The target is a DUF357 domain-containing protein from a Candidatus Aenigmatarchaeota archaeon.

Target sequence: MESELRKETEKWLGKIREEIREIEVLDKERDGMIENIRAYVKDCEYFLKGNDLIRAFESVIWAWSWIEILKELKIIRG

Starting nanobody, numbered sequentially along its chain: EVQLVESGGGLVRAGGSLRLSCAASLRGFSPRNYVIGWFRQDPGKEREFVAAIFMYPDSTSYPDSVKGRFTISKDNARNAVYLQMNNLKPEDTAVYYCAVLEPVPGSPRPSRYWGQGTQVTVSS

Computed backbone of the complex, before any changes:
């Protein structure tokens, strides 16, 4: 249902905004990678405004997956 | 389809050097959307991160335990990634794995693709 996808997308958007605020960058030379994550979060916000819920959801989940990759590579801690 | 094949492992004395190679077939992958790395594993332990190279931005990352001794590099023409290991120590003895980490559309958990591994043994 459209309502459920919007709620789920907004939940993840809230989660990732909090996660980004809590991130400790362990490799300072890699700050640019965090900016890529911020760009994906902005893509989510853009698609939400346009009522493109599928792309909004994919954008925020994509951003989260990159956070998980950066943690595994010890670039960030959170 | 992902195929990763490591080579270059072997037996070497402490203080020596080895160069590992990873032949990577990454058909269908966008260069901006994955990272290639090296991990190693002692028997009975979890795999340990050793080195990563990002395609975008073009950069590398290492944990403190190997920084200054190990260098990851790539050769895009050969679809290969290398790990140059210098000043090897017995503690570097492990099976070394090449890996690709990639976000998966619709999933908060990235995919991890592993090669079969190559043994590195550093004797005293």
């Amino acid at each position: 249902m459209e309502s459920e996808l919007r709620k789920e997308t907004e939940k993840w958007l809230g989660k990732i905004r909090e996660e980004i605020r809590e991130i400790e960058v362990l490799d300072k030379e890699r700050d640019g990678m965090i900016e890529n994550i911020r760009a994906y979060v902005k893509d989510c916000e853009y698609f939400l405004k346009g009522n493109d819920l599928i792309r909004a959801f994919e954008s925020v989940i994509w951003a989260w997956s990159w956070i998980e990759i950066l943690k595994e590579l010890k670039i960030i801690r959170g | 389809e992902v195929q990763l094949v490591e080579s270059g492992g072997g037996l070497v004395r402490a203080g020596g050097s080895l160069r590992l190679s990873c032949a990577a077939s990454l058909r269908g992958f966008s260069p901006r959307n994955y990272v290639i790395g090296w991990f190693r594993q002692d028997p009975g332990k979890e795999r340990e991160f050793v080195a990563a190279i990002f395609m975008y931005p073009d950069s590398t990352s290492y944990p403190d335990s190997v920084k200054g001794r190990f260098t990851i590099s790539k050769d895009n023409a050969r679809n290969a990634v290398y790990l140059q290991m210098n000043n090897l120590k017995p503690e570097d003895t492990a099976v070394y794995y090449c890996a690709v980490l990639e976000p998966v559309p619709g999933s908060p958990r990235p995919s991890r693709y592993w090669g079969q591994g190559t043994q590195v043994t550093v004797s005293s």

All structures and outcomes here are computed predictions, untested by experiment.

## Mutant 1: S61I

What does S61I, in the binder's CDR2, do to predicted binding?

It weakens it. Binder Ser61 hydrogen-bonds to target Asp27 and rests against target Ile75, whereas the mutant cannot be placed reliably on the target. Isoleucine has no hydroxyl to offer the aspartate, which may be the cost.

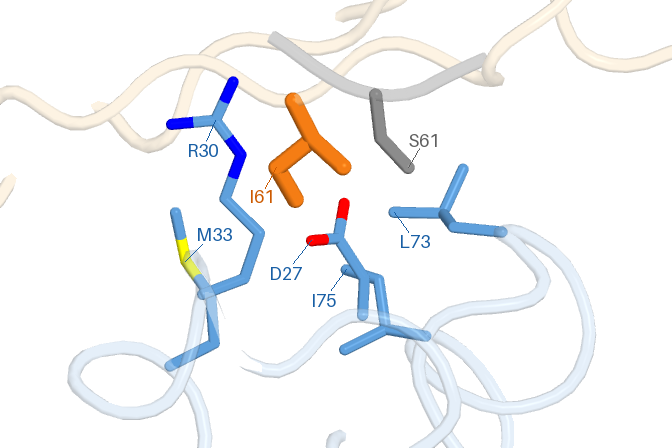
S61I near target Asp27, Arg30 and Ile75, with the old side chain gray, the new one orange and target residues blue. Each close-up shows one of several predicted models, with close polar atoms joined by dashes; the text goes by what most predictions agree on, which may be fewer bonds.

## Mutant 2: P108Y

How does the CDR3 substitution P108Y fare?

It scores about level with the starting design and is not kept. Binder Pro108 touches target Trp12, Ile61 and Trp64, and tyrosine retains only Trp12. Gains elsewhere may compensate: binder Leu101 reaches target Leu73, and binder Ser107 forms a backbone hydrogen bond with target Ser65.

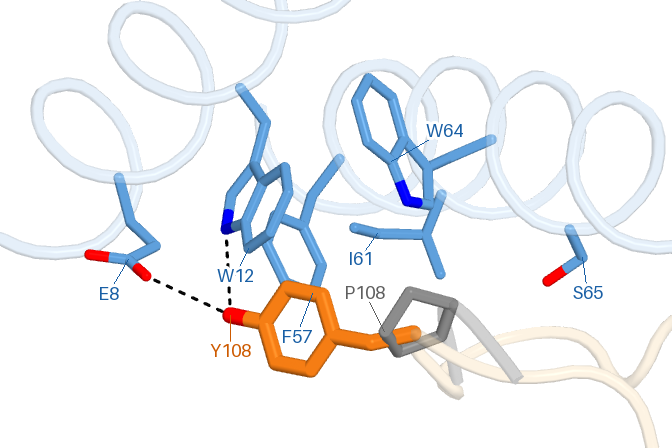
P108Y beside target Trp12, Ile61 and Trp64.

## Mutant 3: P110R

What happens when P110R puts a positive charge into CDR3?

The calculation disfavors it. Binder Pro110 lies against target Glu68 and Ile69, and with arginine the binding mode becomes uncertain. Despite the nearby glutamate, a compact, rigid ring seems to suit this spot better than a long, charged chain.

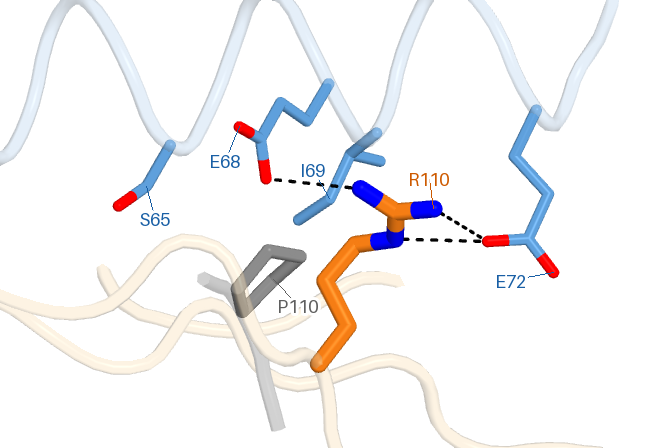
P110R near target Glu68, Ile69 and Glu72.

## Mutant 4: V35K/P57T/S61N

What is the effect of V35K/P57T/S61N, spanning CDR1 and CDR2?

The combination is expected to reduce affinity. In the starting binder, Val35 contacts target Leu73, Pro57 contacts target Met33, and Ser61 bonds to target Asp27. The mutant yields no dependable complex. Lysine beside a leucine is a plausible liability, but no single substitution can be blamed.

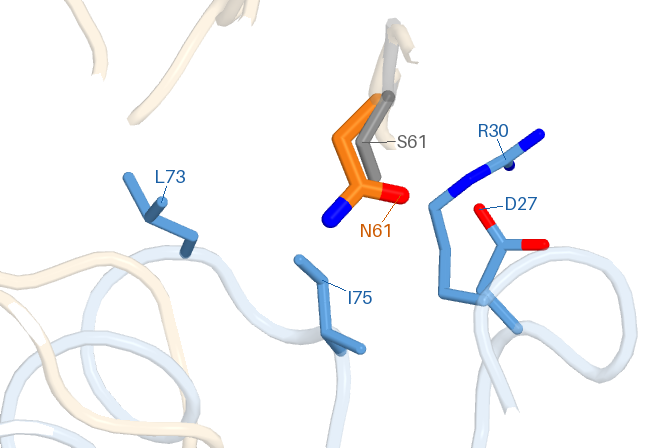
S61N, with the mutant laid onto the earlier design's pose, near target Asp27, Arg30 and Ile75.

## Mutant 5: V35I/T60S/L101T

Where does V35I/T60S/L101T, with a substitution in each CDR, rank?

It scores below the starting design, and its position on the target is unresolved. Originally, binder Val35 meets target Leu73, binder Thr60 has a backbone hydrogen bond with target Arg30, and binder Leu101 touches target Ile69 and Glu72. Threonine at 101 would offer less nonpolar surface, though its effect is not isolated.

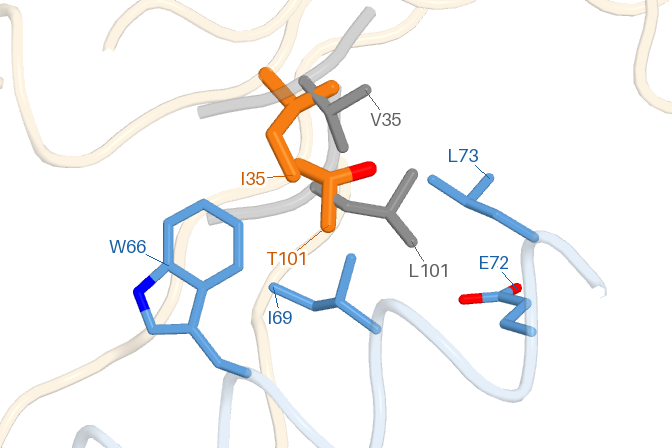
V35I/L101T among target Trp66, Ile69, Glu72 and Leu73.

## Mutant 6: V35I

What does V35I do on its own?

Predicted binding is weaker than for the starting design. Just one extra carbon at this CDR1 position, which faces target Leu73, leaves the complex poorly defined. The space may fit valine closely, and the previous mutant's other substitutions are not needed to produce a decline.

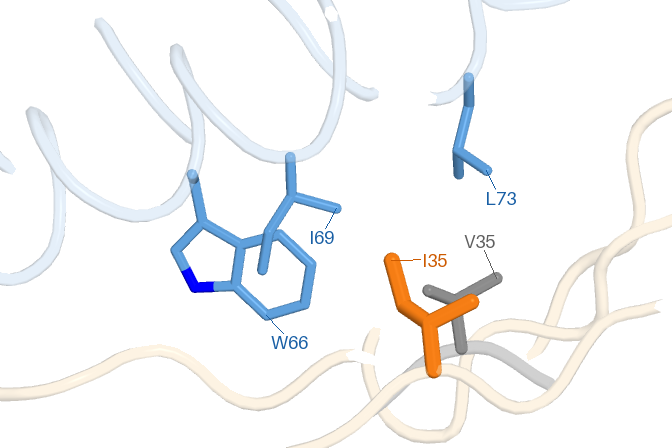
V35I facing target Trp66, Ile69 and Leu73.

## Mutant 7: N33L

How does the calculation treat N33L in CDR1?

The substitution is disfavored. Binder Asn33 sits against target Trp62, and leucine gives no trustworthy bound arrangement. A nonpolar neighbor might seem natural for tryptophan, but leucine loses the hydrogen-bonding amide, which may matter here.

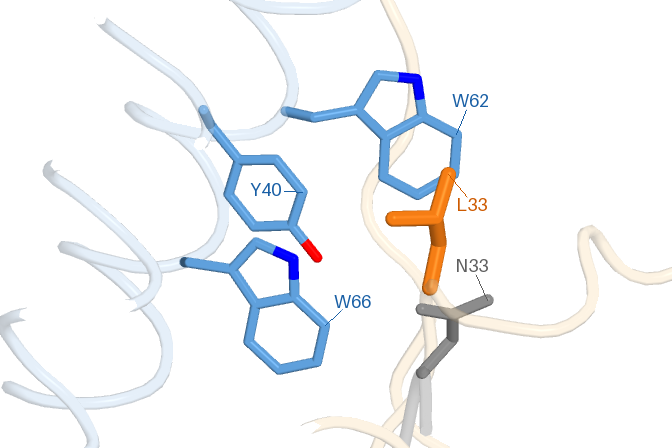
N33L near target Tyr40, Trp62 and Trp66.

## Mutant 8: P105R

Does P105R, in CDR3, shift the expected affinity?

It makes no appreciable difference, so proline stays. Either residue at binder position 105 contacts target Trp62. Arginine gains no salt bridge with nearby target Glu58, which may be why the charge adds nothing.

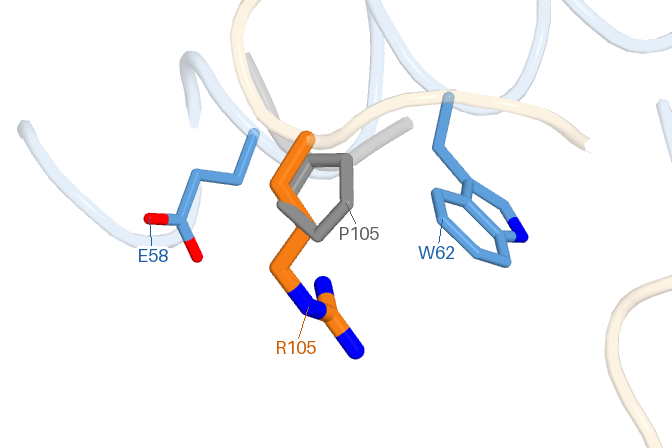
P105R beside target Glu58 and Trp62.

## Mutant 9: S61G

What follows when S61G removes a CDR2 side chain?

The mutant scores below the starting design and has no reliable placement. Glycine cannot reproduce the serine side chain's interactions with target Asp27 and Ile75. Together with S61I, this suggests that the small hydroxyl-bearing side chain itself is useful.

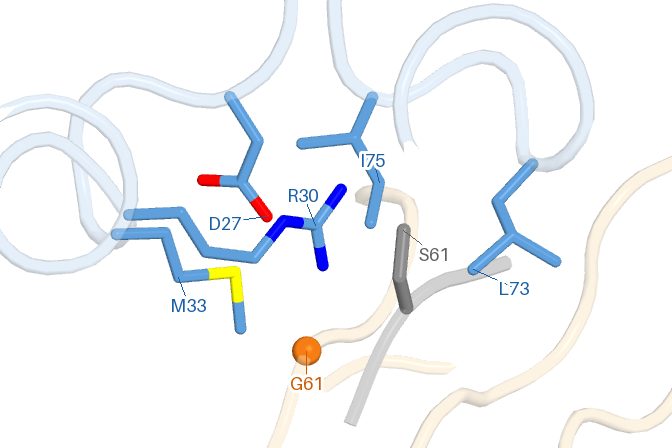
S61G near target Asp27, Arg30 and Ile75.

## Mutant 10: L101F

How does L101F, in CDR3, compare with the starting design?

It is expected to enhance affinity and becomes the best design so far. Binder Phe101 keeps leucine's contacts with target Ile69 and Glu72 and extends to Leu73, so the broader ring probably covers this helix face more fully. Elsewhere, binder Ser61 gains contact with target Arg30, while binder Arg112 loses its close packing against target Glu72.

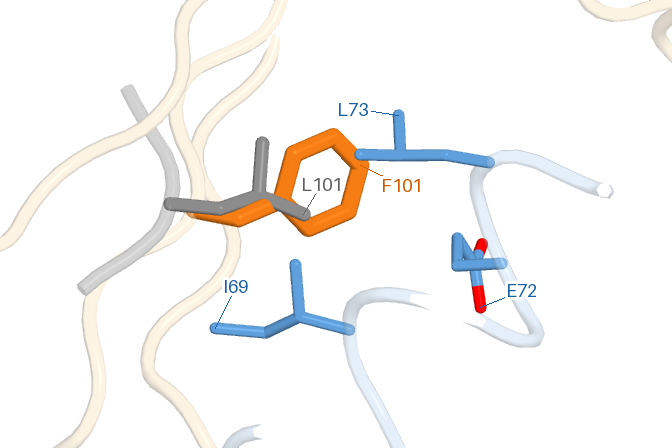
L101F against target Ile69, Glu72 and Leu73.

## Mutant 11: G106A

With Phe101 in the binder, what does G106A do in CDR3?

Predicted binding weakens. Alanine, like glycine, only grazes target Phe57 and Ile61. Binder Arg112 regains its packing against target Glu72, but binder Pro105 and Pro108 lose contact with target Trp62 and Ile61, respectively. The methyl group appears to shift the loop without adding a useful contact of its own.

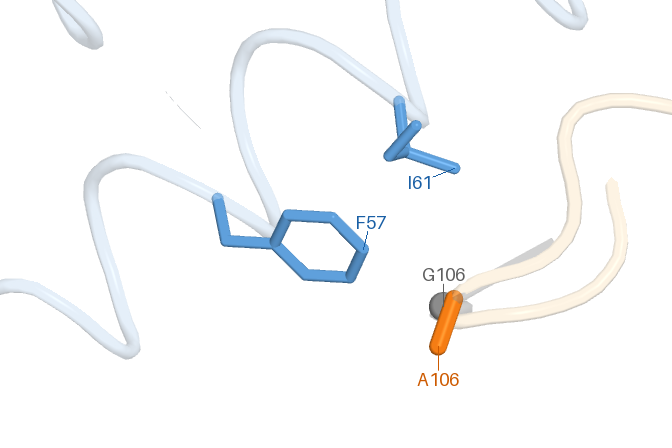
G106A near target Phe57 and Ile61.

## Mutant 12: V35L

What comes of V35L in CDR1?

It scores below the best design so far. Binder Val35 now nestles against target Trp66 and Leu73, and with leucine the modelled complex is uncertain. As with isoleucine, a side chain slightly too large for the space is a reasonable explanation.

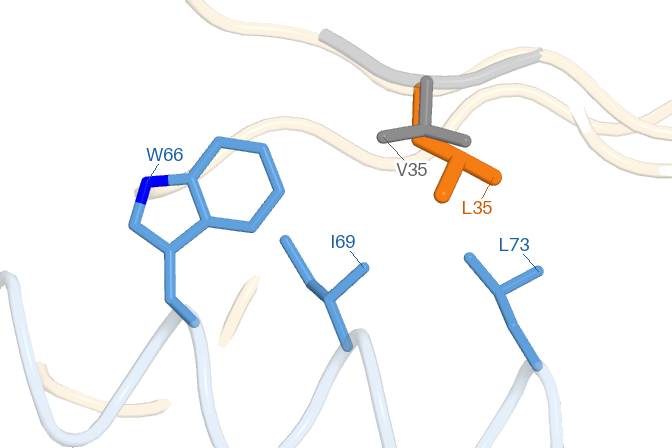
V35L, laid onto the earlier design's pose, facing target Trp66, Ile69 and Leu73.

## Mutant 13: P108L

How does P108L in CDR3 affect the prediction?

It is expected to reduce affinity. Binder Pro108 lies against target Trp12, Ile61 and Trp64, while the leucine mutant finds no convincing fit. Since tyrosine was tolerated in the starting design, neither bulk nor the loss of proline alone explains this.

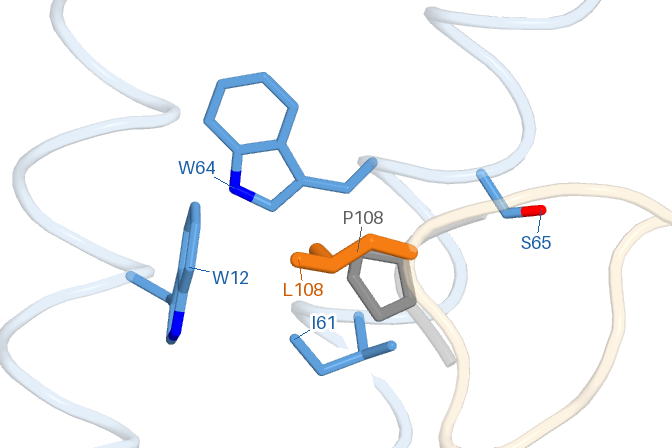
P108L beside target Trp12, Ile61 and Trp64.

## Mutant 14: P103V

What about P103V, at another CDR3 proline?

The calculation favors it, and it is carried forward with L101F. Binder Val103 retains contact with target Trp62 and Trp66 and trades Ile69 for Ser65, while binder Pro105 slips away from target Trp62. Valine may let the loop settle better on the helix, though this exchange of contacts does not clearly explain the gain.

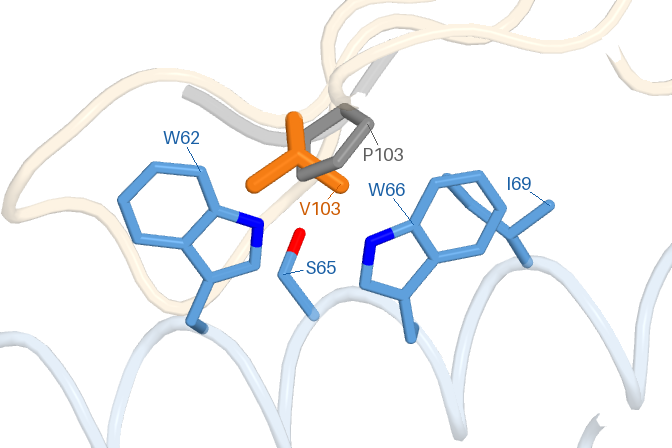
P103V among target Trp62, Ser65, Trp66 and Ile69.

## Mutant 15: V35F/F54S/V103T

What results from V35F/F54S/V103T, which alters every CDR?

Predicted binding is much weaker, with no credible complex. Binder Phe54 had filled a hydrophobic patch of target Met33, Trp66, Leu70, Leu73 and Ile75, which serine could hardly cover. Binder Phe35 may also crowd target Trp66 and Leu73, and binder Thr103 puts a hydroxyl where valine met the tryptophans. Their shares of the loss cannot be separated.

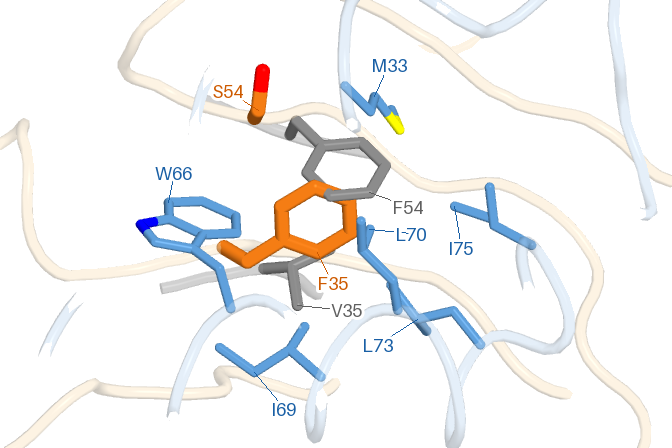
V35F/F54S near target Met33, Trp66, Leu70, Leu73 and Ile75.

## Mutant 16: G106Y

Where does G106Y in CDR3 rank?

It scores above the best design so far and is kept. Where glycine only brushed target Phe57 and Ile61, binder Tyr106 lies against target Ile54, Phe57 and Glu58. Binder Pro105 also recovers its contact with target Trp62. Tyrosine apparently reaches a surface that alanine could not, so one disfavored small residue does not rule out a large one.

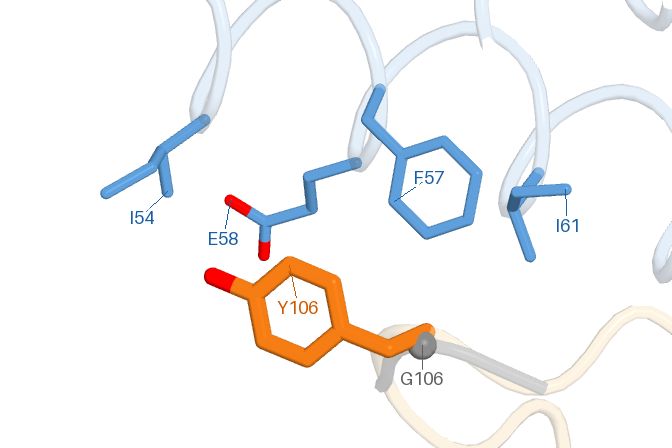
G106Y beside target Ile54, Phe57 and Glu58.

## Mutant 17: S59G/P105Y/R112Y

How does S59G/P105Y/R112Y, across CDR2 and CDR3, fare?

It is expected to enhance affinity greatly and becomes the best design so far. Binder Gly59, like serine, hardly meets target Arg30. Binder Tyr105 adds target Glu58 to the Trp62 contact, and binder Tyr112 rests against target Glu72 in place of a salt bridge.

CDR1 changes too: binder Arg32 gains a hydrogen bond to target Tyr40 and backbone hydrogen bonds with target Trp62 and Trp66. These may outweigh the contacts lost between binder Asn33 and target Trp62, and between binder Tyr106 and target Ile54 and Phe57. This mutant alone cannot show which substitution is responsible.

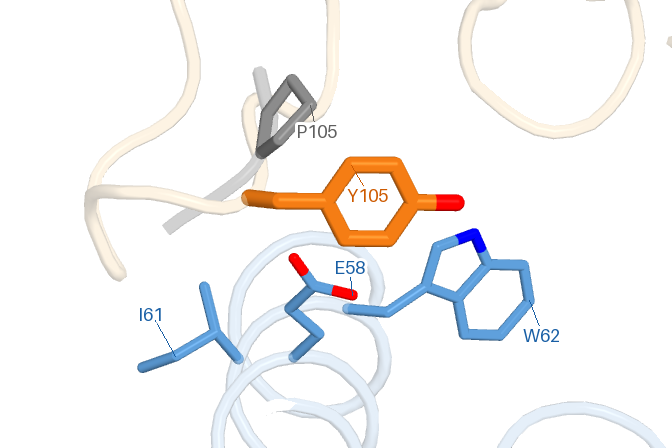
P105Y near target Glu58, Ile61 and Trp62.

## Mutant 18: G59I

What does G59I in CDR2 do to this design?

The calculation strongly disfavors it. Binder Ile59 gains contact with target Arg30 and Met33, binder Asn33 with target Trp62, and binder Tyr106 with target Phe57 and Glu58. However, binder Arg32 loses its hydrogen bonds to target Tyr40, Trp62 and Trp66, and the added packing seems a poor replacement.

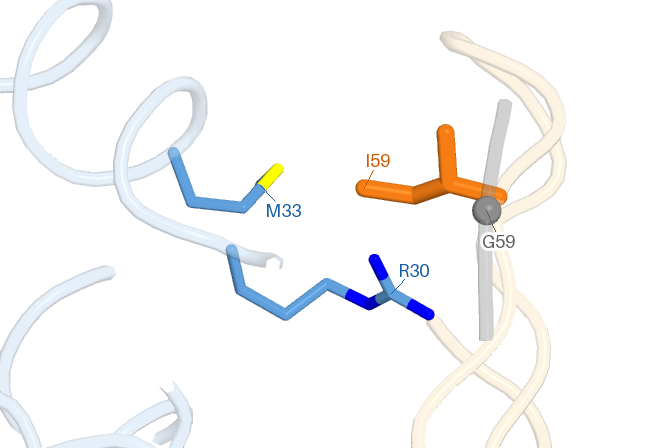
G59I beside target Arg30 and Met33.

## Mutant 19: G59S

What happens when G59S restores the original serine?

Predicted binding is much weaker, so glycine stays. Either residue only skims target Arg30, yet with serine the hydrogen bonds of binder Arg32 vanish again. This reversal isolates binder Gly59 as important in this design, even with both new tyrosines present. Glycine may allow a backbone shape or close approach that serine and isoleucine prevent, positioning CDR1 indirectly.

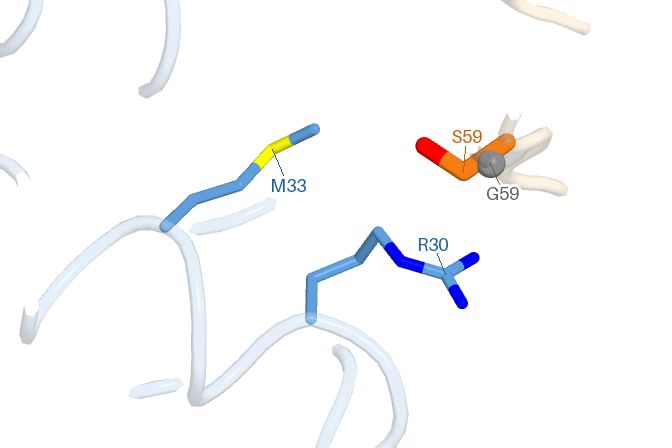
G59S beside target Arg30 and Met33.

## What the predictions favor

The best design overall is mutant 17, which carries S59G/L101F/P103V/P105Y/G106Y/R112Y and scores far above the start, with a confidently predicted interface.

Final sequence: EVQLVESGGGLVRAGGSLRLSCAASLRGFSPRNYVIGWFRQDPGKEREFVAAIFMYPDGTSYPDSVKGRFTISKDNARNAVYLQMNNLKPEDTAVYYCAVFEVVYYSPRPSYYWGQGTQVTVSS

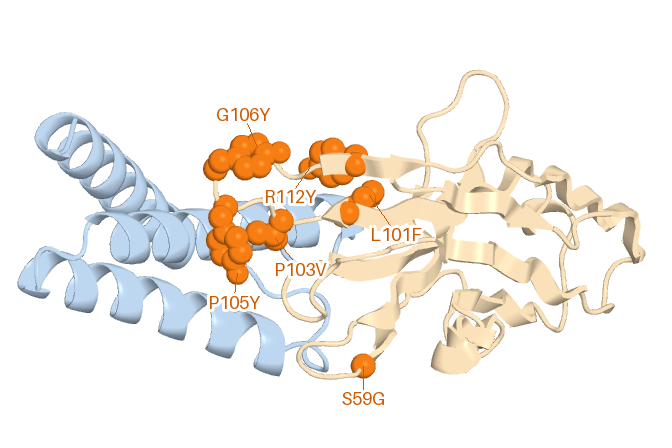
The whole final complex, with the target pale blue, the binder pale orange and side chains that differ from the start as orange spheres.

The predictions favor a closely fitted hydrophobic core around target Trp66, Ile69 and Leu73. The binder supplies aromatic rings at 54 and 101 and compact valines at 35 and 103, supported by Ala52 and framework Phe39 and Phe49. Binder Pro108 and Pro110 extend the interface over target Trp12, Ile61, Trp64 and Glu68. Tyrosine is favored at binder position 106, although its contacts recede in the final design. Binder Tyr105 and Tyr112 fit against target Trp62 and Glu72, respectively, but their separate value is untested.

Around this core, the calculation prefers a binder that keeps its hydrogen bonds: Ser61 to target Asp27, Asn33 to target Trp62, and Arg32 to target Tyr40, Trp62 and Trp66. The Arg32 bonds appear to depend on glycine at binder position 59.

The predictions argue against enlarging the binder's Val35, giving Gly59 a side chain, stripping the polar group from Ser61 or Asn33, and placing leucine at 108 or arginine at 110. Extra packing is not favored when it comes at the expense of the CDR1 hydrogen bonds.